A leucine on a target helix, with charged loop residues nearby, marked the site of this 81-residue minibinder on a polymerase beta nucleotidyltransferase domain-containing protein from the Patescibacteria group. All structures and binding outcomes here were computed, and only experiments could confirm them.

Target sequence: MSSVQYAYMKIKVPAQLEALRNKYQLQLILLHGSHVSGKLHPKSDVDIAVVRERNNSRLDTLSLITDLGTVLATDRIDVADITHADPLFLYAVVAKSQLVAGSLSDFQALQLKAFQRYQDYQPFLKQEAQFIKEQLKTYVSA

Starting binder, the initial lead: SVTKDELNDMAAIFKQRFQIHPELTREGNKILRKLSALLGKEDSPEFKEARKELIEFIKRHIGFFYPEDRERFKKLLEKMQ

Modelled complex:
Amino acid sequence: MSSVQYAYMKIKVPAQLEALRNKYQLQLILLHGSHVSGKLHPKSDVDIAVVRERNNSRLDTLSLITDLGTVLATDRIDVADITHADPLFLYAVVAKSQLVAGSLSDFQALQLKAFQRYQDYQPFLKQEAQFIKEQLKTYVSA
Amino acid sequence: SVTKDELNDMAAIFKQRFQIHPELTREGNKILRKLSALLGKEDSPEFKEARKELIEFIKRHIGFFYPEDRERFKKLLEKMQ
Repeated sequence: MSSVQYAYMKIKVPAQLEALRNKYQLQLILLHGSHVSGKLHPKSDVDIAVVRERNNSRLDTLSLITDLGTVLATDRIDVADITHADPLFLYAVVAKSQLVAGSLSDFQALQLKAFQRYQDYQPFLKQEAQFIKEQLKTYVSA
Repeated sequence: SVTKDELNDMAAIFKQRFQIHPELTREGNKILRKLSALLGKEDSPEFKEARKELIEFIKRHIGFFYPEDRERFKKLLEKMQ
């Protein structure tokens, strides 16, 4: 992706991306990964995450990739459907993402949901880590 | 004949199996996008060549796929003949 194309993405192409959001019945289209952080490598994929509308049970991912490639002038597109992503993946994507289509209120609701699910998941991770530490103490101390 | 939904199912399997190899997912999706664009023209040389490319891609990366994936791919490839 050239520096001109990168600047174009930061300025946004809202009408074209909103049209794709409607065509594919998506609540949100997000840009995430290295493109959000500004550390663009020329060979990096453009990482897109989507959230489907509640009544949309199935994403035509191959067609969406094709259409996104046209709008974004690149064939290096990766699409992740995060509608039902697990807590760790959801939080990782949302924490470093930029809204490119859909309402700000929906994006903010997703950010809150991701943070809440991540906090709920933390006690299980701490409990599992403690169990592993106790097992390792047994082997080392014997 | 193969459907668009079935091609998207294959794409989902590629993404799941190639998790830390996004370049392989992109390569596989490129072939699947060719096939998807040629639905309705399955007798064309272009469709038959893309089907051949898909077979070679799957064979080259066979170790990534579970037995269930391989059986599903076999059925879908037969529908593309």

That leucine, target Leu62, lay against binder Asn8 and Ala11 on helix 1 and Asn29, Leu32 and Arg33 on helix 2. Charged binder residues around this patch paired with target Asp45, Arg58, Asp60 and Asp78.

## Variant 1

For S1M+K4A+D5E+N8S, predicted affinity declined sharply. No reliable pose emerged. Binder Ser1 had made no stable contact, but Lys4 had paired with target Asp60, Asp5 with target Arg58, and Asn8 had hydrogen-bonded to target Asp60 and the backbone of Thr61 and Leu62. Disturbing this polar cluster probably mattered, though no single edit could be blamed.

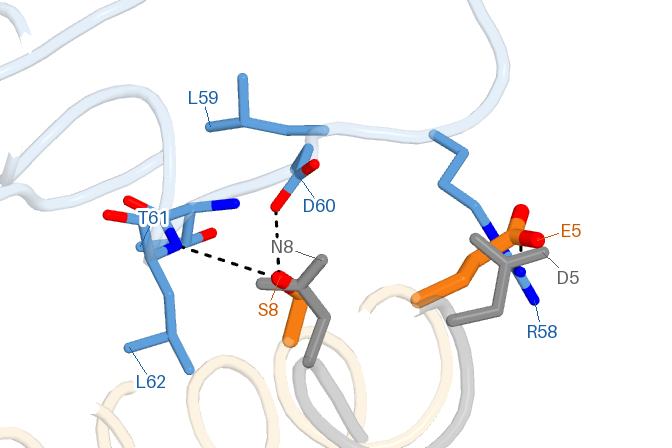
N8S and D5E beside target Arg58 to Leu62, with old side chains gray, new ones orange and target residues blue. The close-ups each come from a single predicted structure, whose polar contacts are dashed; the text follows the consensus of the predictions, so the two can differ.

## Variant 2

The modelled grip of N8M+A11L+P22D+K30L loosened greatly, leaving no dependable placement. Methionine could not reproduce binder Asn8's hydrogen bonds, leucine added bulk beside target Leu62, and aspartate brought negative charge near target Asp45. Binder Lys30 had lacked a steady partner. The individual effects could not be separated.

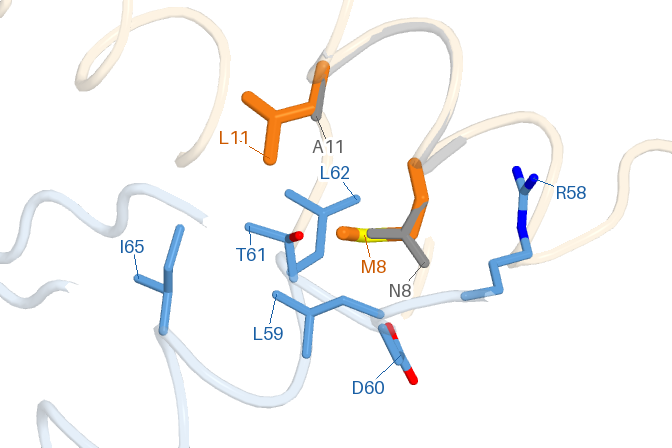
N8M and A11L laid onto the earlier pose, near target Asp60, Thr61 and Leu62.

## Variant 3

Relative to the current lead, N8L greatly weakened the predicted association. The leucine rested against target Arg58, Asp60 and Leu62, but Asn8's hydrogen bonds vanished. Binder Asp5 also lost some contact with target Arg58, while binder Lys30 gained a salt bridge to target Asp75. Similar size apparently could not substitute for an amide that bonded to the target's backbone.

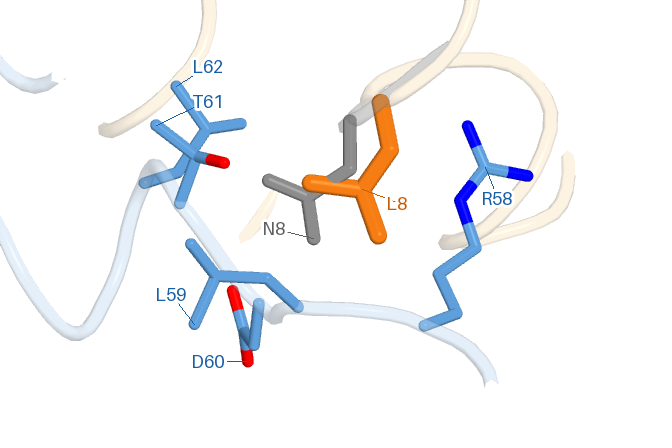
N8L beside target Arg58, Asp60 and Leu62.

## Variant 4

N8R was predicted to perform far worse than the current lead, and its position on the target was uncertain. Arginine might have complemented target Asp60, but it was probably too long to reproduce binder Asn8's close bonds to the backbone of target Thr61 and Leu62.

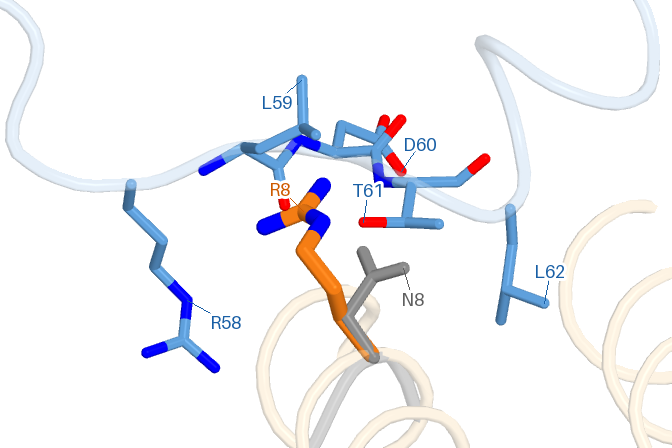
N8R laid onto the earlier pose, near target Asp60, Thr61 and Leu62.

## Variant 5

For K15L, computed affinity fell steeply, with no trustworthy pose. Binder Lys15, on helix 1, had formed a salt bridge with target Asp78 and leaned on target Ala80. Leucine offered neither charge nor side-chain hydrogen bonds, which likely suited this polar strand poorly.

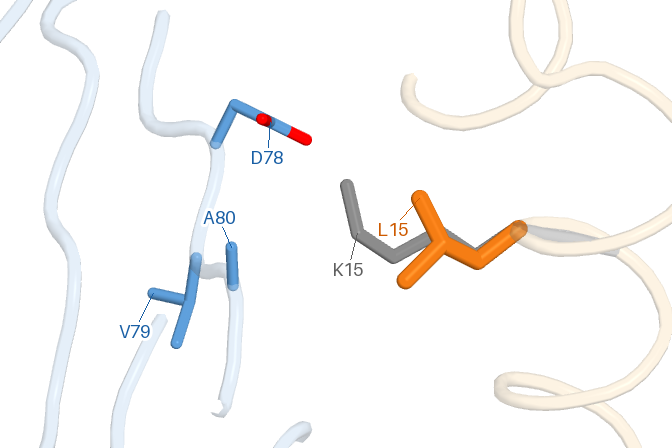
K15L laid onto the earlier pose, near target Asp78, Val79 and Ala80.

## Variant 6

The predicted grip of K4E slackened greatly, and the binder found no convincing pose. Binder Lys4, early in helix 1, had lain against target Asp60 in a salt bridge. Glutamate presumably turned that attraction into repulsion.

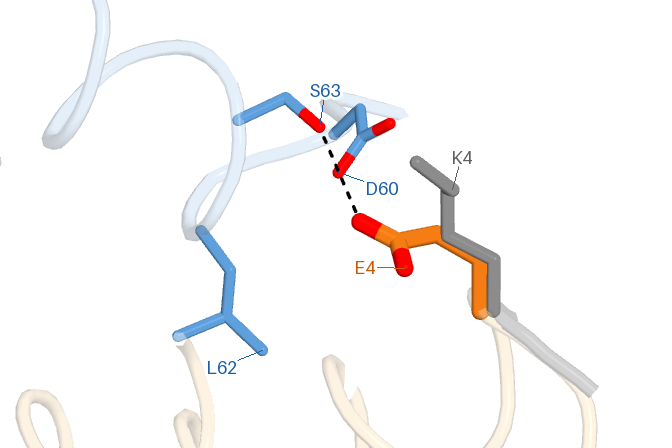
K4E near target Asp60, Leu62 and Ser63.

## Variant 7

Compared with the current lead, R33H weakened the modelled association. Binder Arg33 had stretched from helix 2 across target Leu62, Ile65 and Thr66, hydrogen-bonding to Thr66. The shorter histidine lost that bond and the Ile65 contact. New links from binder Lys15 to the target's Val79 backbone and from binder Lys30 to target Asp75 apparently did not compensate.

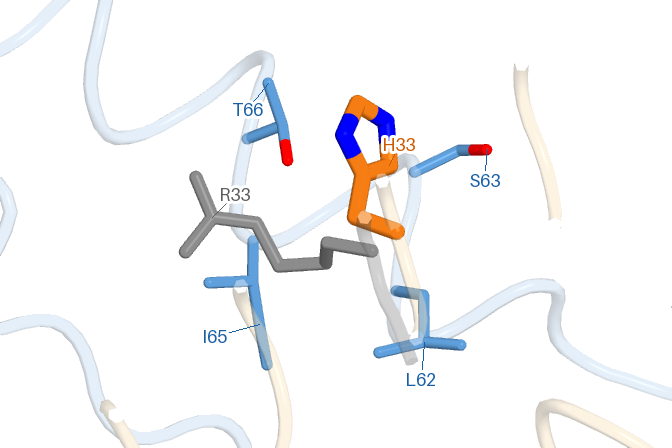
R33H against target Leu62, Ile65 and Thr66.

## Variant 8

K4F fared far worse than the current lead in the predictions and could not be placed reliably. Phenylalanine carried no charge to repel target Asp60, so losing binder Lys4's salt bridge may have been damaging in itself, although the ring's bulk could also have contributed.

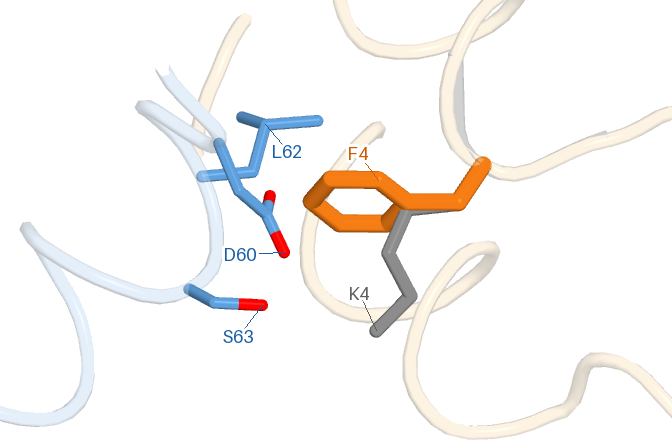
K4F laid onto the earlier pose, near target Asp60, Leu62 and Ser63.

## Variant 9

For P22K, predicted affinity improved. Binder Pro22, on helix 2, had only grazed target Asp45, whereas lysine reached target Asp47 and formed a salt bridge. A long, positive side chain plausibly suited this acidic edge. The variant became the current lead.

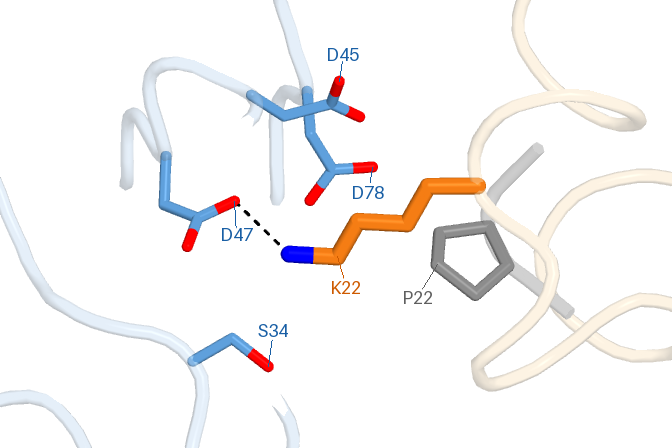
P22K near target Asp45, Asp47 and Asp78.

## Variant 10

The computed grip of L7Q loosened greatly. Binder Leu7, on helix 1, had merely brushed target Leu62. Glutamine instead touched and hydrogen-bonded to target Tyr118 in a different pose. So light an original contact did not explain the loss; the leucine may have supported the binder's own fold.

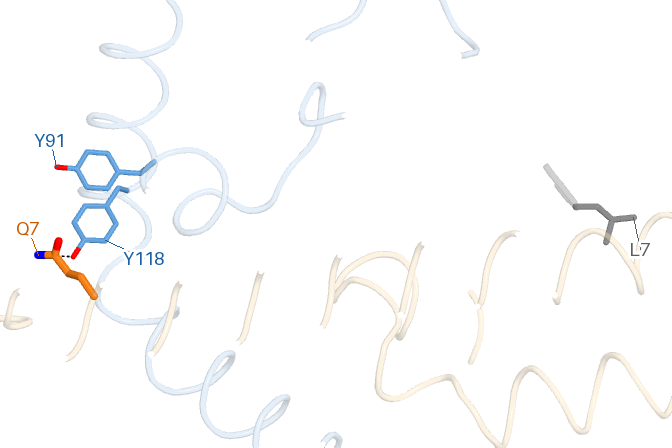
L7Q near target Tyr91 and Tyr118, with the old binder laid onto the new pose.

## Variant 11

Relative to the current lead, K15N+I20Y+K22P+K52R strengthened the predicted association. The pose shifted, and binder position 15 exchanged its contacts with target Asp78 and Ala80 for packing against target Asp81 and a hydrogen bond to its backbone. In the loop after helix 1, binder Tyr20 met target Phe89, where isoleucine had found no lasting partner. Restoring binder Pro22 gave up the bridge to target Asp47, and position 52, on helix 3, stayed out of contact.

Binder Lys4 also gained a hydrogen bond to target Ser63, and binder Gln19 reached target Ala85 and the Asp86 backbone, while binder Asp5 and Ala11 lost some contact. Extending toward Phe89 may have helped, but no edit was isolated. All four edits were carried forward as the current lead.

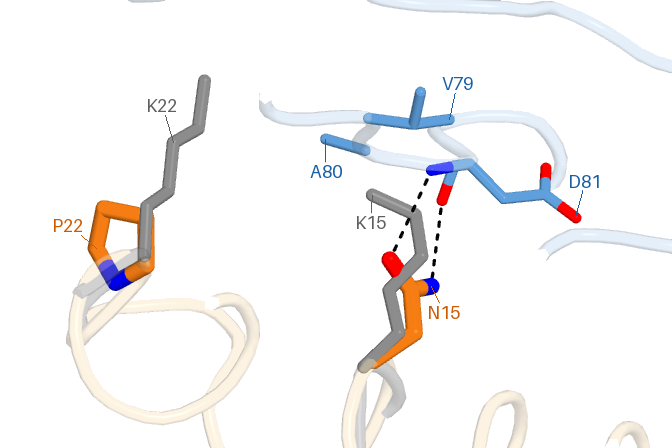
K15N and K22P with target Val79, Ala80 and Asp81, the old binder laid onto the new pose.

## Variant 12

N8L, retried on this lead, was predicted to perform worse. Leucine again touched target Arg58, Asp60 and Leu62 without replacing binder Asn8's hydrogen bonds. The penalty was milder than before, perhaps because the interface now had support elsewhere.

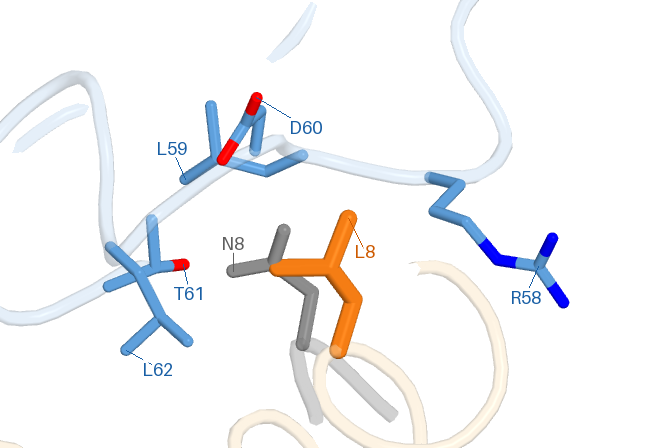
N8L against target Arg58, Asp60 and Leu62.

## Variant 13

For K4N+A11H+Y20W+N29W, expected affinity dropped sharply, and no credible pose remained. The edits removed binder Lys4's charge beside target Asp60, enlarged the ring facing target Phe89, and put bulky side chains at binder positions 11 and 29, around target Leu62. Lost charge and crowding were both plausible causes.

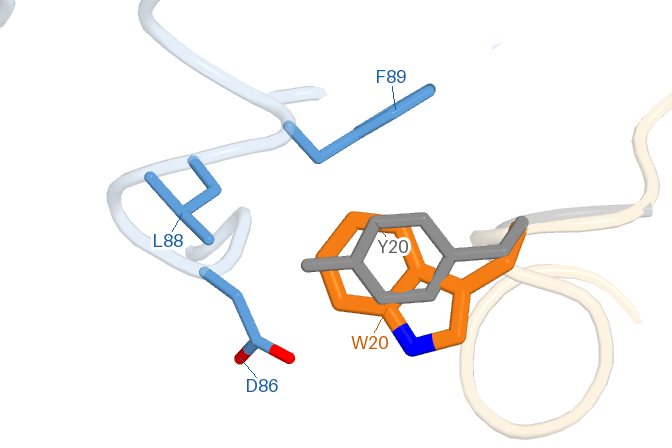
Y20W laid onto the earlier pose, near target Asp86, Leu88 and Phe89.

## Variant 14

The modelled grip of T25R tightened. Binder Thr25, on helix 2, had made no persistent contact. Arginine formed a salt bridge with target Asp78, hydrogen-bonded to the target's Val79 backbone and lay against Ala80, so its reach and charge appeared to suit this strand. Binder Arg26 gave up its own bridge to Asp78 and settled against target Ile77, and binder Tyr20 gained a hydrogen bond to target Asp86. This became the current lead.

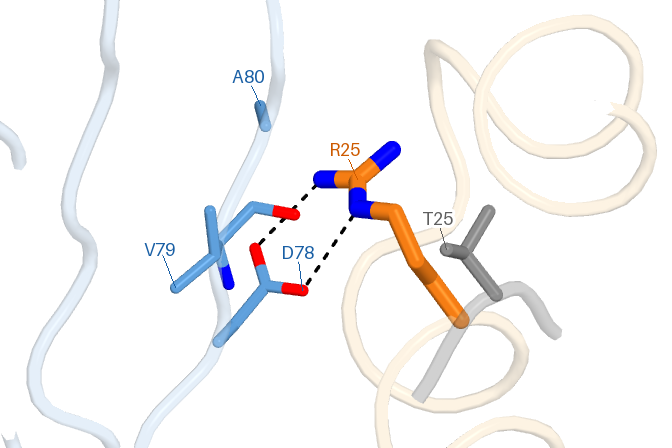
T25R beside target Asp78, Val79 and Ala80.

## Variant 15

Against the current lead, D5Q+D9Q+N15H+R33L greatly weakened the computed association. Neutralizing binder Asp5 and Asp9, on helix 1, left almost no hold on target Arg58. Binder His15 kept the backbone bond to target Asp81 and added contact with Ala80. Binder Leu33 still covered target Leu62 and Ile65 but could not hydrogen-bond to Thr66. Binder Gln19 and Arg25 also lost their bonds to the target's backbone. The combined polar losses probably outweighed the packing that survived.

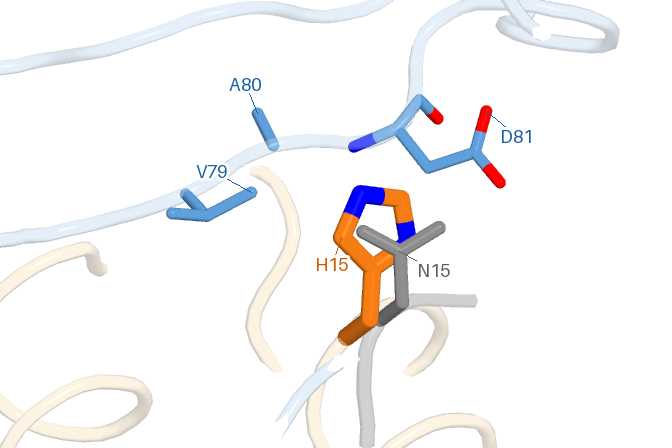
N15H beside target Val79, Ala80 and Asp81.

## Variant 16

R26E was predicted to perform on par with the current lead. Binder Arg26, on helix 2, had paired with target Asp45 but also sat near the like charge of target Arg76. Glutamate lost the bridge, relieved that repulsion, kept the packing on target Arg76 and Ile77, and hydrogen-bonded to the Ile77 backbone. These effects may have cancelled, and the edit was not kept.

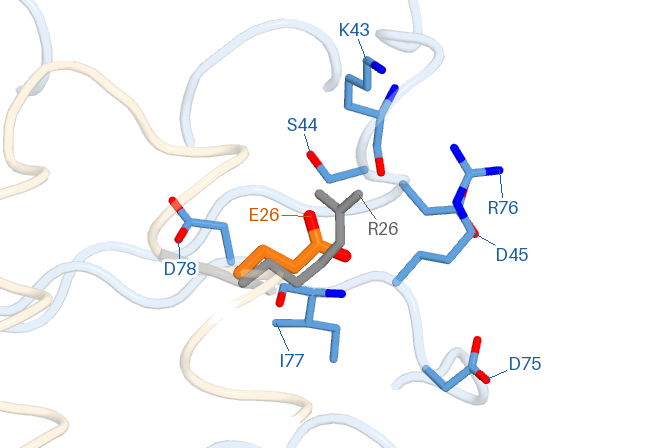
R26E among target Asp45, Arg76 and Ile77.

## Variant 17

For R26Q, predicted affinity held steady. Glutamine lost the contacts with target Asp45 and Arg76 but touched target Ile77 and bonded to its backbone. Positive, negative and neutral side chains had fared alike, suggesting that net charge mattered little here. Binder Arg26 was retained.

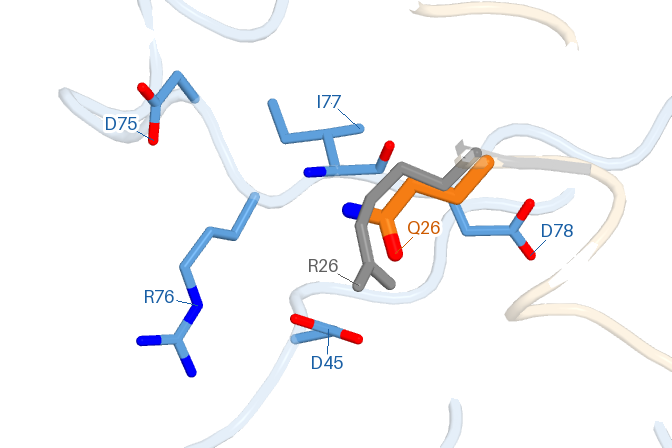
R26Q near target Asp45, Arg76 and Ile77.

## The resulting design

The best design was variant 14, which differed from the start by K15N+I20Y+T25R+K52R. It was predicted to bind far better, with a confidently modelled interface.

Final sequence: SVTKDELNDMAAIFNQRFQYHPELRREGNKILRKLSALLGKEDSPEFKEARRELIEFIKRHIGFFYPEDRERFKKLLEKMQ

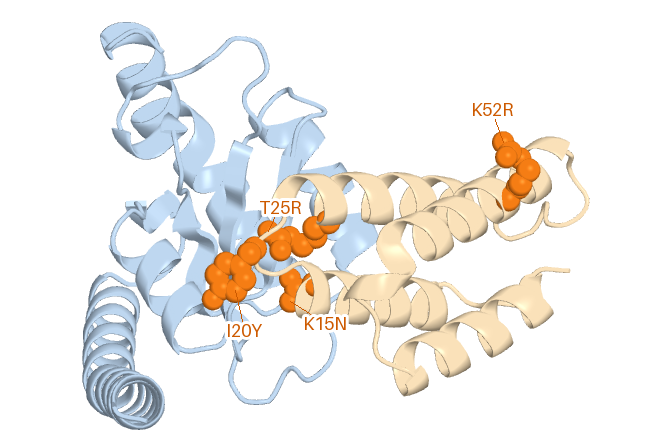
The final complex, with the target pale blue, the binder pale orange and side chains that differ from the start as orange spheres.

## What the predictions favored

The predictions favored polar anchors around target Leu62. Single edits most clearly supported binder Asn8, a compact amide bonding to target Asp60 and the neighboring backbone; Lys4, a positive partner for Asp60; and Arg33, long enough to cover target Ile65 and bond to Thr66. Binder Leu7 was also worth keeping, for uncertain reasons.

Along the target's Asp78 to Asp81 strand, the models favored arginine at binder position 25 and a polar side chain at 15. Lysine at 22 helped in the earlier pose but was absent from the best design, and position 26 accepted long polar residues of varied charge. Acidic binder residues 5 and 9 facing target Arg58, and Tyr20 against target Phe89, looked useful but were changed only in combinations.

The predictions disfavored leucine or arginine at binder position 8, leucine at 15, loss of the positive charge at 4, histidine at 33 and, less certainly, added bulk around target Leu62.